Engineer: The target is a bacterial carrier domain-containing protein: MKHEQLVREFFARNAASSLPEGQDGLDVYYLDAGLIDSFGIVTMISDFESALGITFTAEDMQSYEFQTVGGLIGILDRLAASSAA

The starting nanobody, numbered sequentially along its chain, is: QVKLEESGGGLVQAGGSLRLSCAASERLSSNYLIAWFRQAPGAEREFVAVIGNSGGETYYADSVKGRFTISRDNAKVTVYLQMNNLKREDTAVYFCAVFRLGYIGGLLDLYRYWGQGTQVTVSS

The predicted pose of the binder on its target:
Amino acid sequence: MKHEQLVREFFARNAASSLPEGQDGLDVYYLDAGLIDSFGIVTMISDFESALGITFTAEDMQSYEFQTVGGLIGILDRLAASSAA
Amino acid sequence: QVKLEESGGGLVQAGGSLRLSCAASERLSSNYLIAWFRQAPGAEREFVAVIGNSGGETYYADSVKGRFTISRDNAKVTVYLQMNNLKREDTAVYFCAVFRLGYIGGLLDLYRYWGQGTQVTVSS
């Protein structure tokens, strides 16, 4: 996963509690777990869009993948690969 | 359907100030957040600032920190962007955006609406 460190660093700076290491951390539902709130979601989207030169689609933001740390990394990897083409 | 209307753009000399307004067509519930983005000629749209629903939390792009201030009127669904010490690189179309957050069937239902944009041009 190309963007795991970027995502983990975001949660390290901004979350109310730390992510578990390894796969357990990737399976976390970060909003439901209370790691960040609605304001944090918007800053997260804005930071990643700016850092990677990408735009989340409505489909991405409403997807099952967007709900977990691991799924979010997967979306970023896909969007960054598409914009490089 | 919520509509966003930006105003306050125009031509201003470098070092000057402008205040942009973003008005929603209806009162927004607490699950909405309003932000400013901008798009310079030939560039991608970029984040500028966001304000929390209560008006206490703010977040800014590094390029505008210390010069721009986002605020809101909680009695009206209006968000402002005060832009001071304007520079030529601030020239862009400025868009307000609203983020709506909700849940459908236990899944996050996050949507972003864009306004029409207002032109800001900074001359030397």

Analyst: All the structures and binding effects we discuss come from computation, not from measurement.

Engineer: What happens with G52D and E57D in the nanobody's CDR2, plus D109Q in CDR3?

Analyst: Together they are predicted to boost binding. D52 rests against the target's F39, which glycine only grazed. The shorter D57 keeps its own F39 contact without sitting so near the target's like-charged D37. Q109 packs against the target's Q62 and hydrogen-bonds to its backbone, where aspartate hardly reached. Any of these could contribute, and all three are carried forward into the best design so far.

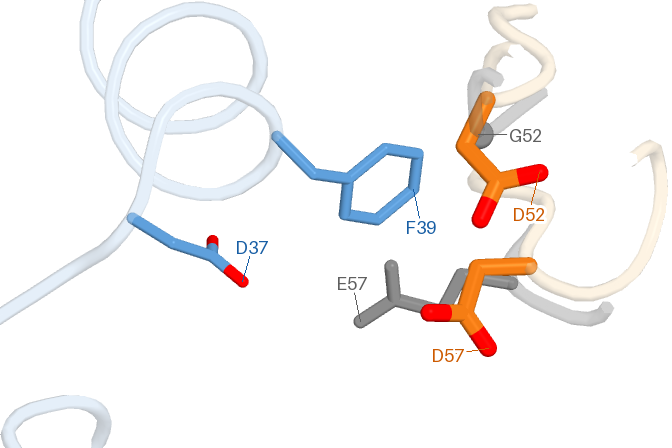
E57D and G52D near the target's D37 and F39, with old side chains in gray, new ones in orange and target residues in blue. Here and below, any dashes link polar atoms that lie close in one sampled model; only those that persist from model to model count as bonds in the text.

Engineer: How about Y103L and L110W, both in CDR3?

Analyst: That is a much poorer predicted binder, so neither stays. Y103 brushed the target's L31 and D32, while leucine finds no stable contact. W110 keeps the target's M61 and F66 and reaches its S38 and I41, but the nanobody's L101 loses S38 and its L108 loses F66. The bulky indole may gain its contacts by crowding its neighbors.

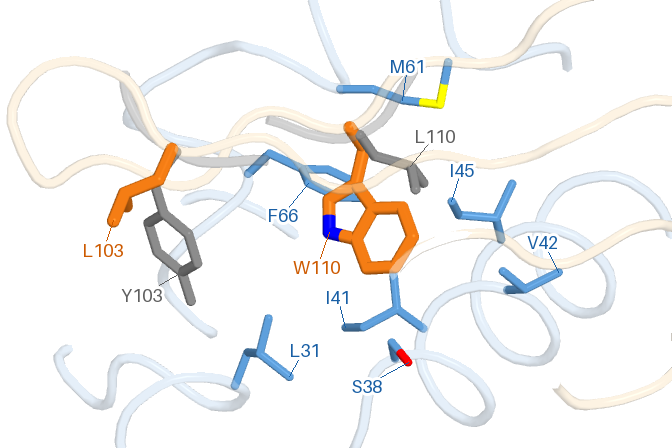
L110W and Y103L with the target's L31, S38, I41, V42, I45, M61 and F66.

Engineer: What do T58I in CDR2 and L107M in CDR3 do?

Analyst: Predicted binding is essentially unchanged, and they are not adopted. Position 58 only skims the target's F39 with either side chain. Methionine lies against the target's Y64 and Q67 as leucine did, so one flexible hydrophobic residue seems able to stand in for another.

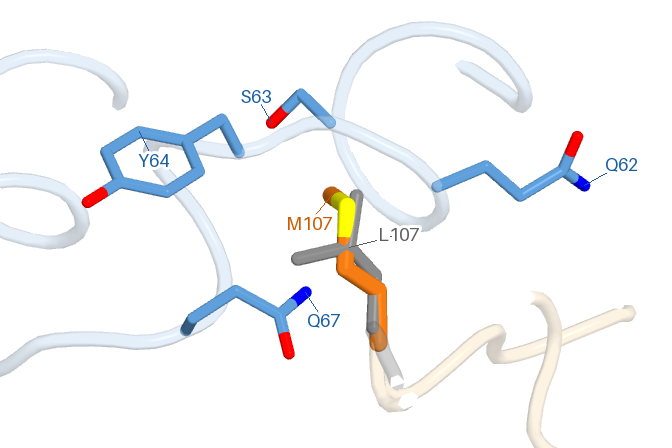
L107M beside the target's Q62, S63, Y64 and Q67.

Engineer: Next is D52E in CDR2, with F99N and Y111S in CDR3.

Analyst: This step is predicted to diminish binding sharply and is dropped. E52 still meets the target's F39. N99 still meets its V42, but offers a polar amide to a nonpolar side chain. S111 nearly loses the target's Q62, which tyrosine covered, and the nanobody's R112 loses its hydrogen bond to the target's F56 backbone. Removing the two aromatic rings is a plausible cause, though their shares can't be separated.

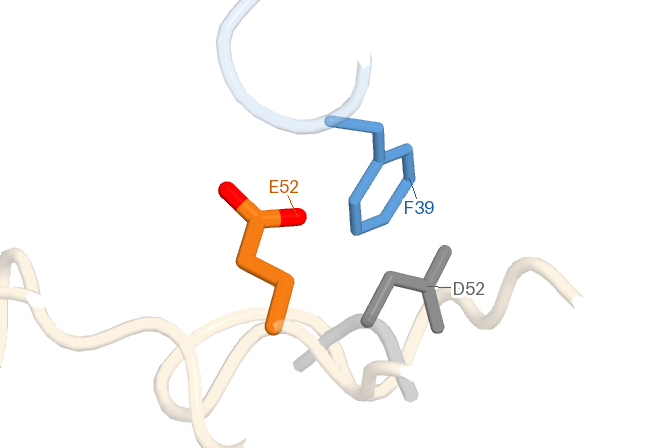
D52E next to the target's F39.

Engineer: And V50I and D57E in CDR2, combined with Y103W?

Analyst: The result is about as good a predicted binder, so the best design so far stands. I50 touches the target's F39 and V42, as valine did. W103 settles onto its L31, while E57 brings negative charge back near its D37. A gain and a penalty may cancel, or both may be small.

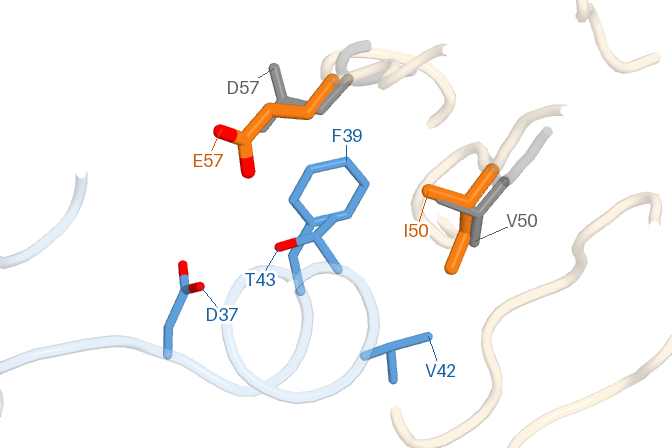
V50I and D57E with the target's D37, F39, V42 and T43.

Engineer: What if both CDR2 aspartates change, with D52Q and D57T?

Analyst: Predicted binding hardly moves, and the aspartates stay. Both neutral replacements still lean on the target's F39, suggesting that this ring doesn't need acidic partners. The nanobody's Y59 loses the target's F39 and D47, while framework residues pick up its V42, T43 and S46, perhaps in compensation.

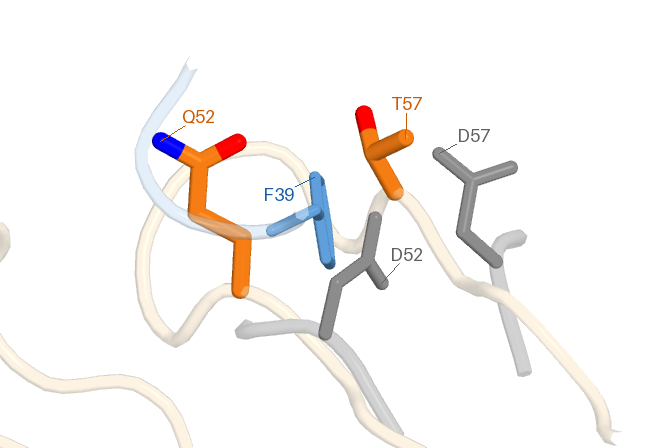
D52Q and D57T around the target's F39.

Engineer: How does T58A fare alongside R112S in CDR3?

Analyst: The pair is predicted to diminish binding greatly and is set aside. Position 58 remains marginal. R112, however, made a salt bridge with the target's E49 and a hydrogen bond to its F56 backbone. Serine is too short for either and just grazes the target's M61. The nanobody's framework R45 takes up a salt bridge with E49, apparently without making up the loss.

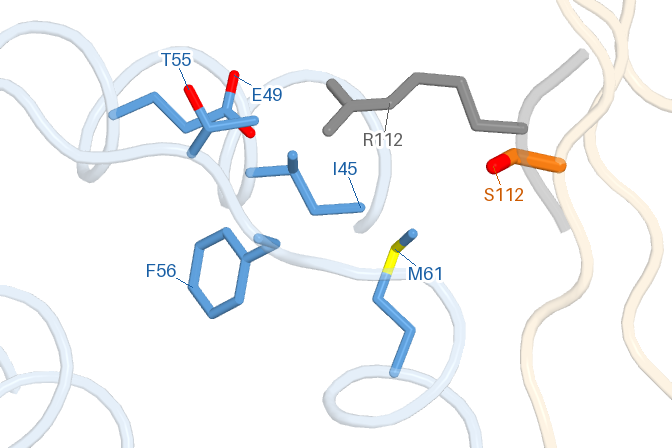
R112S with the target's I45, E49, T55, F56 and M61.

Engineer: What about Y32D in CDR1 with Y103F?

Analyst: This gives a better predicted binder, and both mutations join the best design so far. Without the hydroxyl, F103 packs against the target's L31, a good nonpolar match that tyrosine only brushed. The nanobody's position 32 has no lasting target contact before or after, so contacts don't explain any part it plays. The framework also shifts, with the nanobody's F37 meeting the target's S46 and its E44 meeting the target's S50.

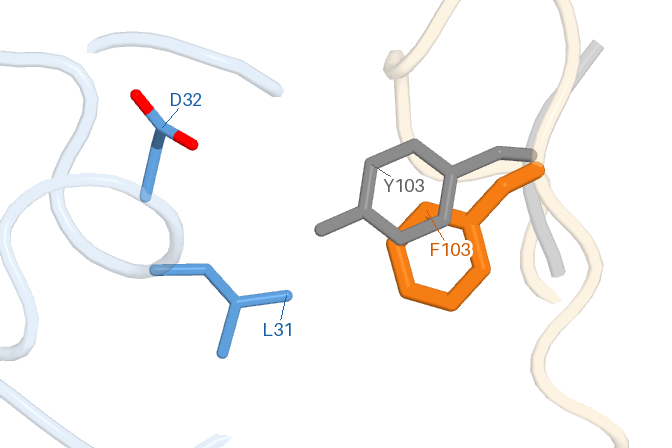
Y103F near the target's L31 and D32.

Engineer: Suppose we take D52Q with F99V and L108A in CDR3.

Analyst: They make a far poorer predicted binder and are not kept. Q52 still touches the target's F39, and V99 its V42. A108 retains the target's L31 and a backbone hydrogen bond to its Q67, but can't reach its F66 as leucine did. The nanobody's F103 also slips off L31. Since D52Q was tolerated earlier, the two smaller hydrophobic side chains are the likelier cause.

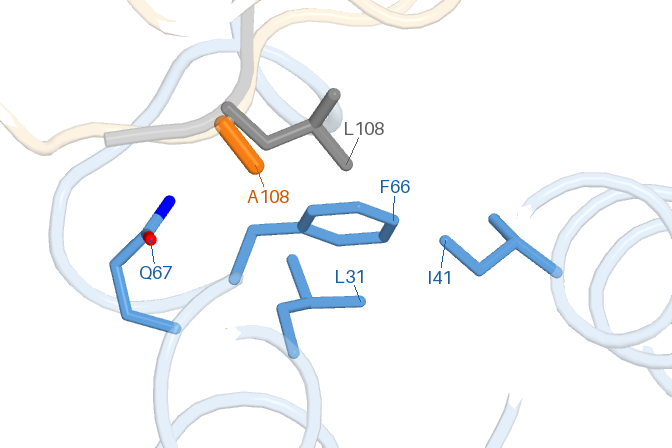
L108A with the target's L31, I41, F66 and Q67.

Engineer: What comes of T58S, Y111F and R112K?

Analyst: Predicted binding is strongly diminished, so we leave them out. S58 stays peripheral, and F111 covers the target's Q62 as tyrosine did. K112 keeps the salt bridge to the target's E49 and touches its M61, but loses the bond to its F56 backbone. Arginine's broad guanidinium can serve several partners at once, so positive charge alone may be insufficient, although the missing hydroxyl at 111 could matter too.

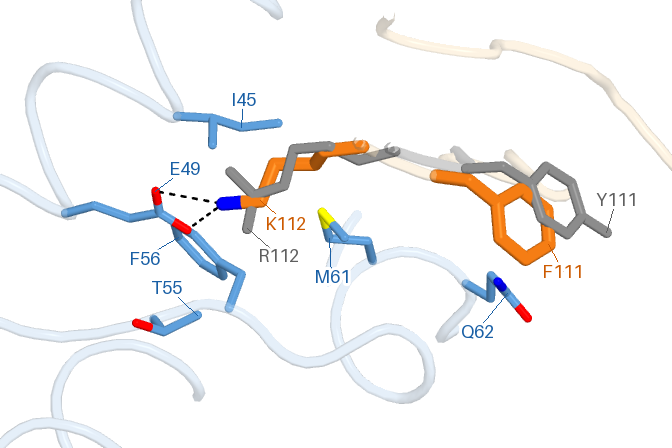
R112K and Y111F with the target's I45, E49, T55, F56, M61 and Q62.

Engineer: Now D52Q and Y59K in CDR2, together with R112L?

Analyst: That combination is a much poorer predicted binder and is discarded. Q52 again keeps the target's F39. Y59 lay against the target's F39 and T43, which lysine scarcely reaches. L112 rests on its M61 but can make neither of arginine's polar interactions. The nanobody's F99 and L110 gain hydrophobic contacts, which seem not to offset these losses.

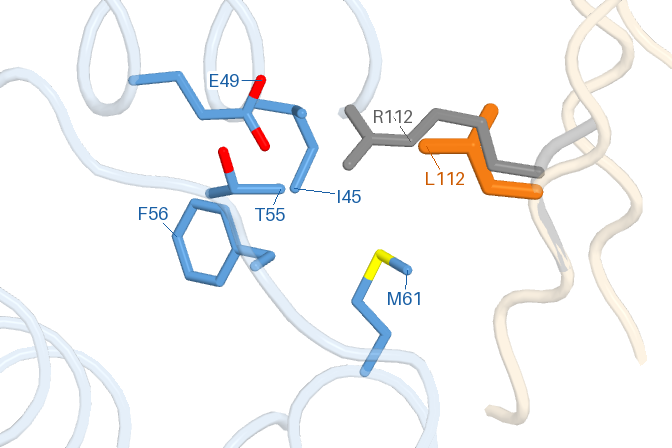
R112L with the target's I45, E49, T55, F56 and M61.

Engineer: And R112L paired with L108Q?

Analyst: These are also predicted to diminish binding heavily, and neither is retained. L112 again trades the target's E49 and F56 for M61. Q108 gives up leucine's contacts with the target's L31, F66 and Q67, forming a backbone hydrogen bond to the target's D32 instead. A polar amide probably suits that hydrophobic patch badly, but the arginine's loss clouds its share.

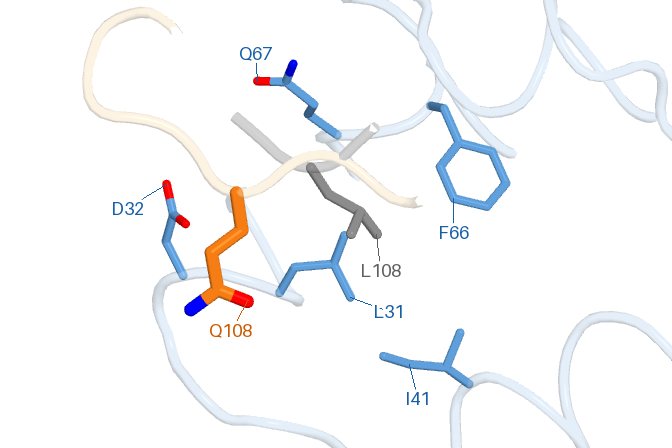
L108Q with the target's L31, D32, I41, F66 and Q67.

Engineer: What is the effect of N53W in CDR2 and L110V?

Analyst: They are predicted to boost binding, and both enter the best design so far. V110 lets go of the target's F66 but keeps its M61 and the backbone hydrogen bonds to M61 and Q62. Meanwhile, the nanobody's F99 gains the target's I45, and its L108 gains I41. A compact residue may let its neighbors settle, which fits the crowding suspected with tryptophan at 110. Position 53 has no consistent target contact in either form, so any contribution from it is unexplained.

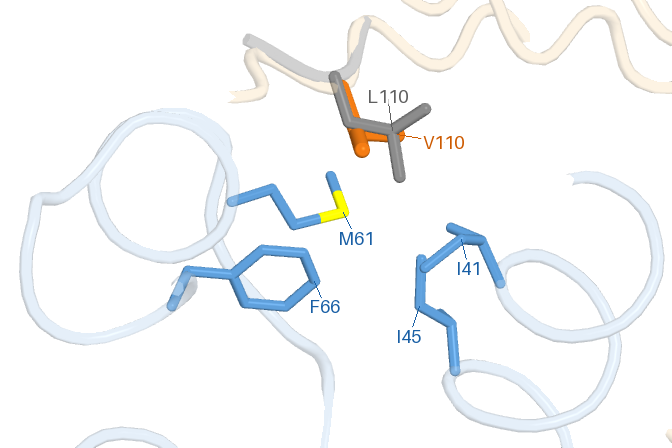
L110V with the target's I41, I45, M61 and F66.

Engineer: How do V50I and L107V compare?

Analyst: Predicted binding stays about level, so they aren't carried on. I50 adds the target's V42 to its F39 contact, while the nanobody's F47 loses V42. V107 meets the target's Y64 and Q67 just as leucine and methionine did. Both positions appear to accept modest changes in hydrophobic shape.

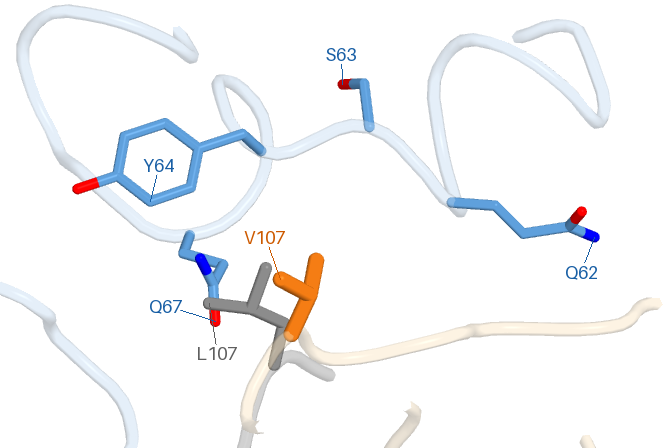
L107V beside the target's Q62, S63, Y64 and Q67.

Engineer: What about three CDR3 mutations, L107Q, Q109Y and R112D?

Analyst: The design becomes a far poorer predicted binder, and none is kept. Q107 preserves the contacts with the target's Y64 and Q67. Y109 still lies on its Q62 but loses glutamine's hydrogen bond to that backbone. D112 forfeits both the target's E49 and F56, and puts a negative charge where a positive one paired with the glutamate. That reversal is my main suspect.

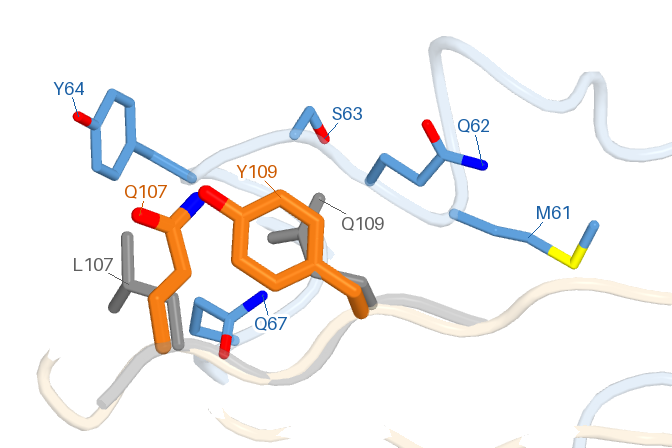
L107Q and Q109Y with the target's M61, Q62, S63, Y64 and Q67.

Engineer: Where do V50I, D52P and Y111L leave us?

Analyst: With a poorer predicted binder, so the best design so far is unchanged. I50 again adds the target's V42. P52 keeps its F39, though the nanobody's D57 loses that contact. L111 hardly reaches the target's Q62, and the nanobody's V110 loses its hydrogen bond there. V50I appeared in two neutral steps, which points toward proline's rigid backbone or the missing tyrosine.

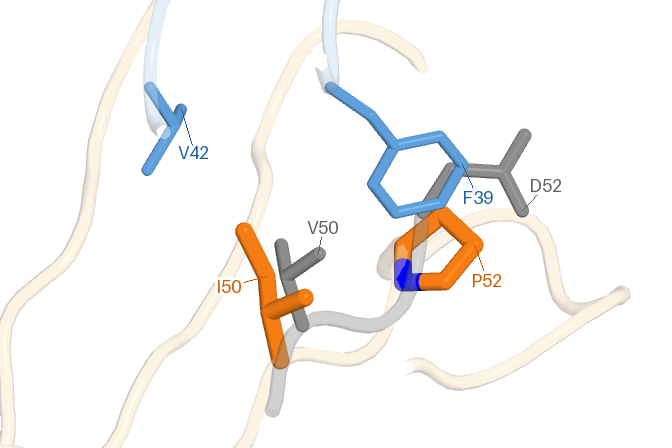
V50I and D52P near the target's F39 and V42.

Engineer: What happens when F99V accompanies R112M?

Analyst: Binding is predicted to diminish, and they are dropped. V99 holds the target's V42 but no longer spans to its I45. M112 packs on I45 and the target's M61, without arginine's bonds to E49 and F56. The decline is milder than in the other steps replacing this arginine, perhaps because methionine's long chain fills some of the same space.

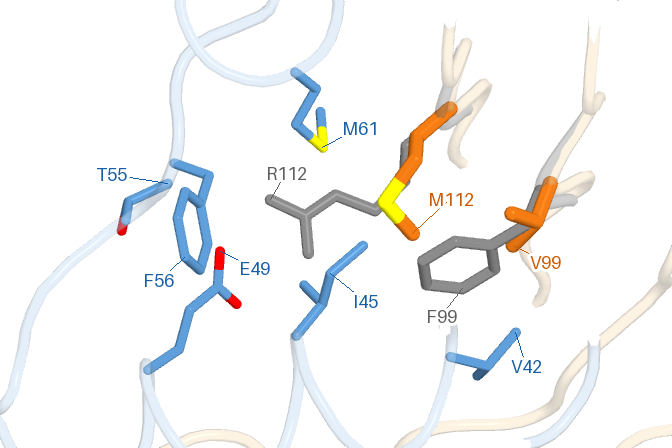
R112M and F99V with the target's V42, I45, E49, T55, F56 and M61.

Engineer: And L101K in CDR3 with R112I?

Analyst: These are predicted to diminish binding severely and are not adopted. K101 keeps leucine's contact with the target's S38 and adds a hydrogen bond to it. I112 touches the target's I45 and M61 but loses E49 and F56, and the nanobody's L108 loses the target's I41. The new hydrogen bond seems no substitute for what arginine supplied.

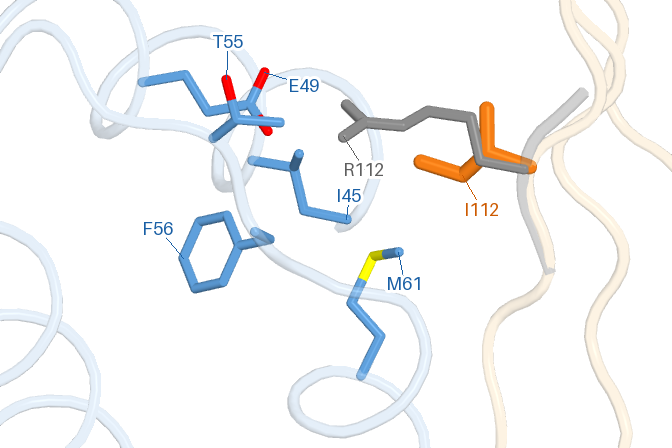
R112I with the target's I45, E49, T55, F56 and M61.

Engineer: Which design comes out best overall?

Analyst: The one carrying Y32D, G52D, N53W, E57D, Y103F, D109Q and L110V. It is a far better predicted binder than the start, with a confidently modelled interface. Its sequence is: QVKLEESGGGLVQAGGSLRLSCAASERLSSNDLIAWFRQAPGAEREFVAVIDWSGGDTYYADSVKGRFTISRDNAKVTVYLQMNNLKREDTAVYFCAVFRLGFIGGLLQVYRYWGQGTQVTVSS

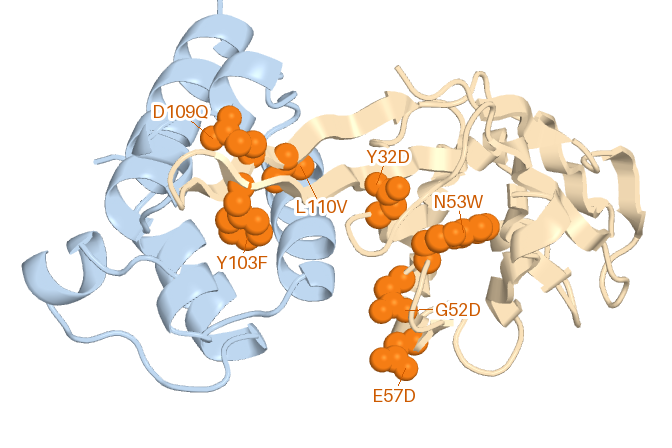
The whole final complex, with the target in pale blue, the nanobody in pale orange and side chains that differ from the start as orange spheres.

Engineer: So what does this target want from a binder?

Analyst: The predictions favor hydrophobic coverage of its largely helical face, secured by a few polar bonds. The clearest preference is for arginine at the nanobody's position 112, bridging the target's E49 and F56 backbone. Every step replacing it gives a poorer predicted binder, even with lysine, though each also includes other mutations.

Elsewhere in CDR3, they favor F99 over the target's V42 and I45, F103 against its L31, and L108 among its L31, I41 and F66. A compact V110 lies along the target's M61, with glutamine at 109 bonding to the target's Q62 backbone and tyrosine at 111 covering Q62. In CDR2, they favor surrounding the target's F39, with Y59 also reaching its T43. The nanobody's positions 50 and 107 tolerate similar hydrophobic residues, and 52 and 57 accept neutral polar ones.

The predictions argue against small or polar residues at the nanobody's 99 and 108, a bulky one at 110, and losing the tyrosines at 59 and 111. Above all, they disfavor giving up arginine's polar bonds at 112 for hydrophobic contact alone.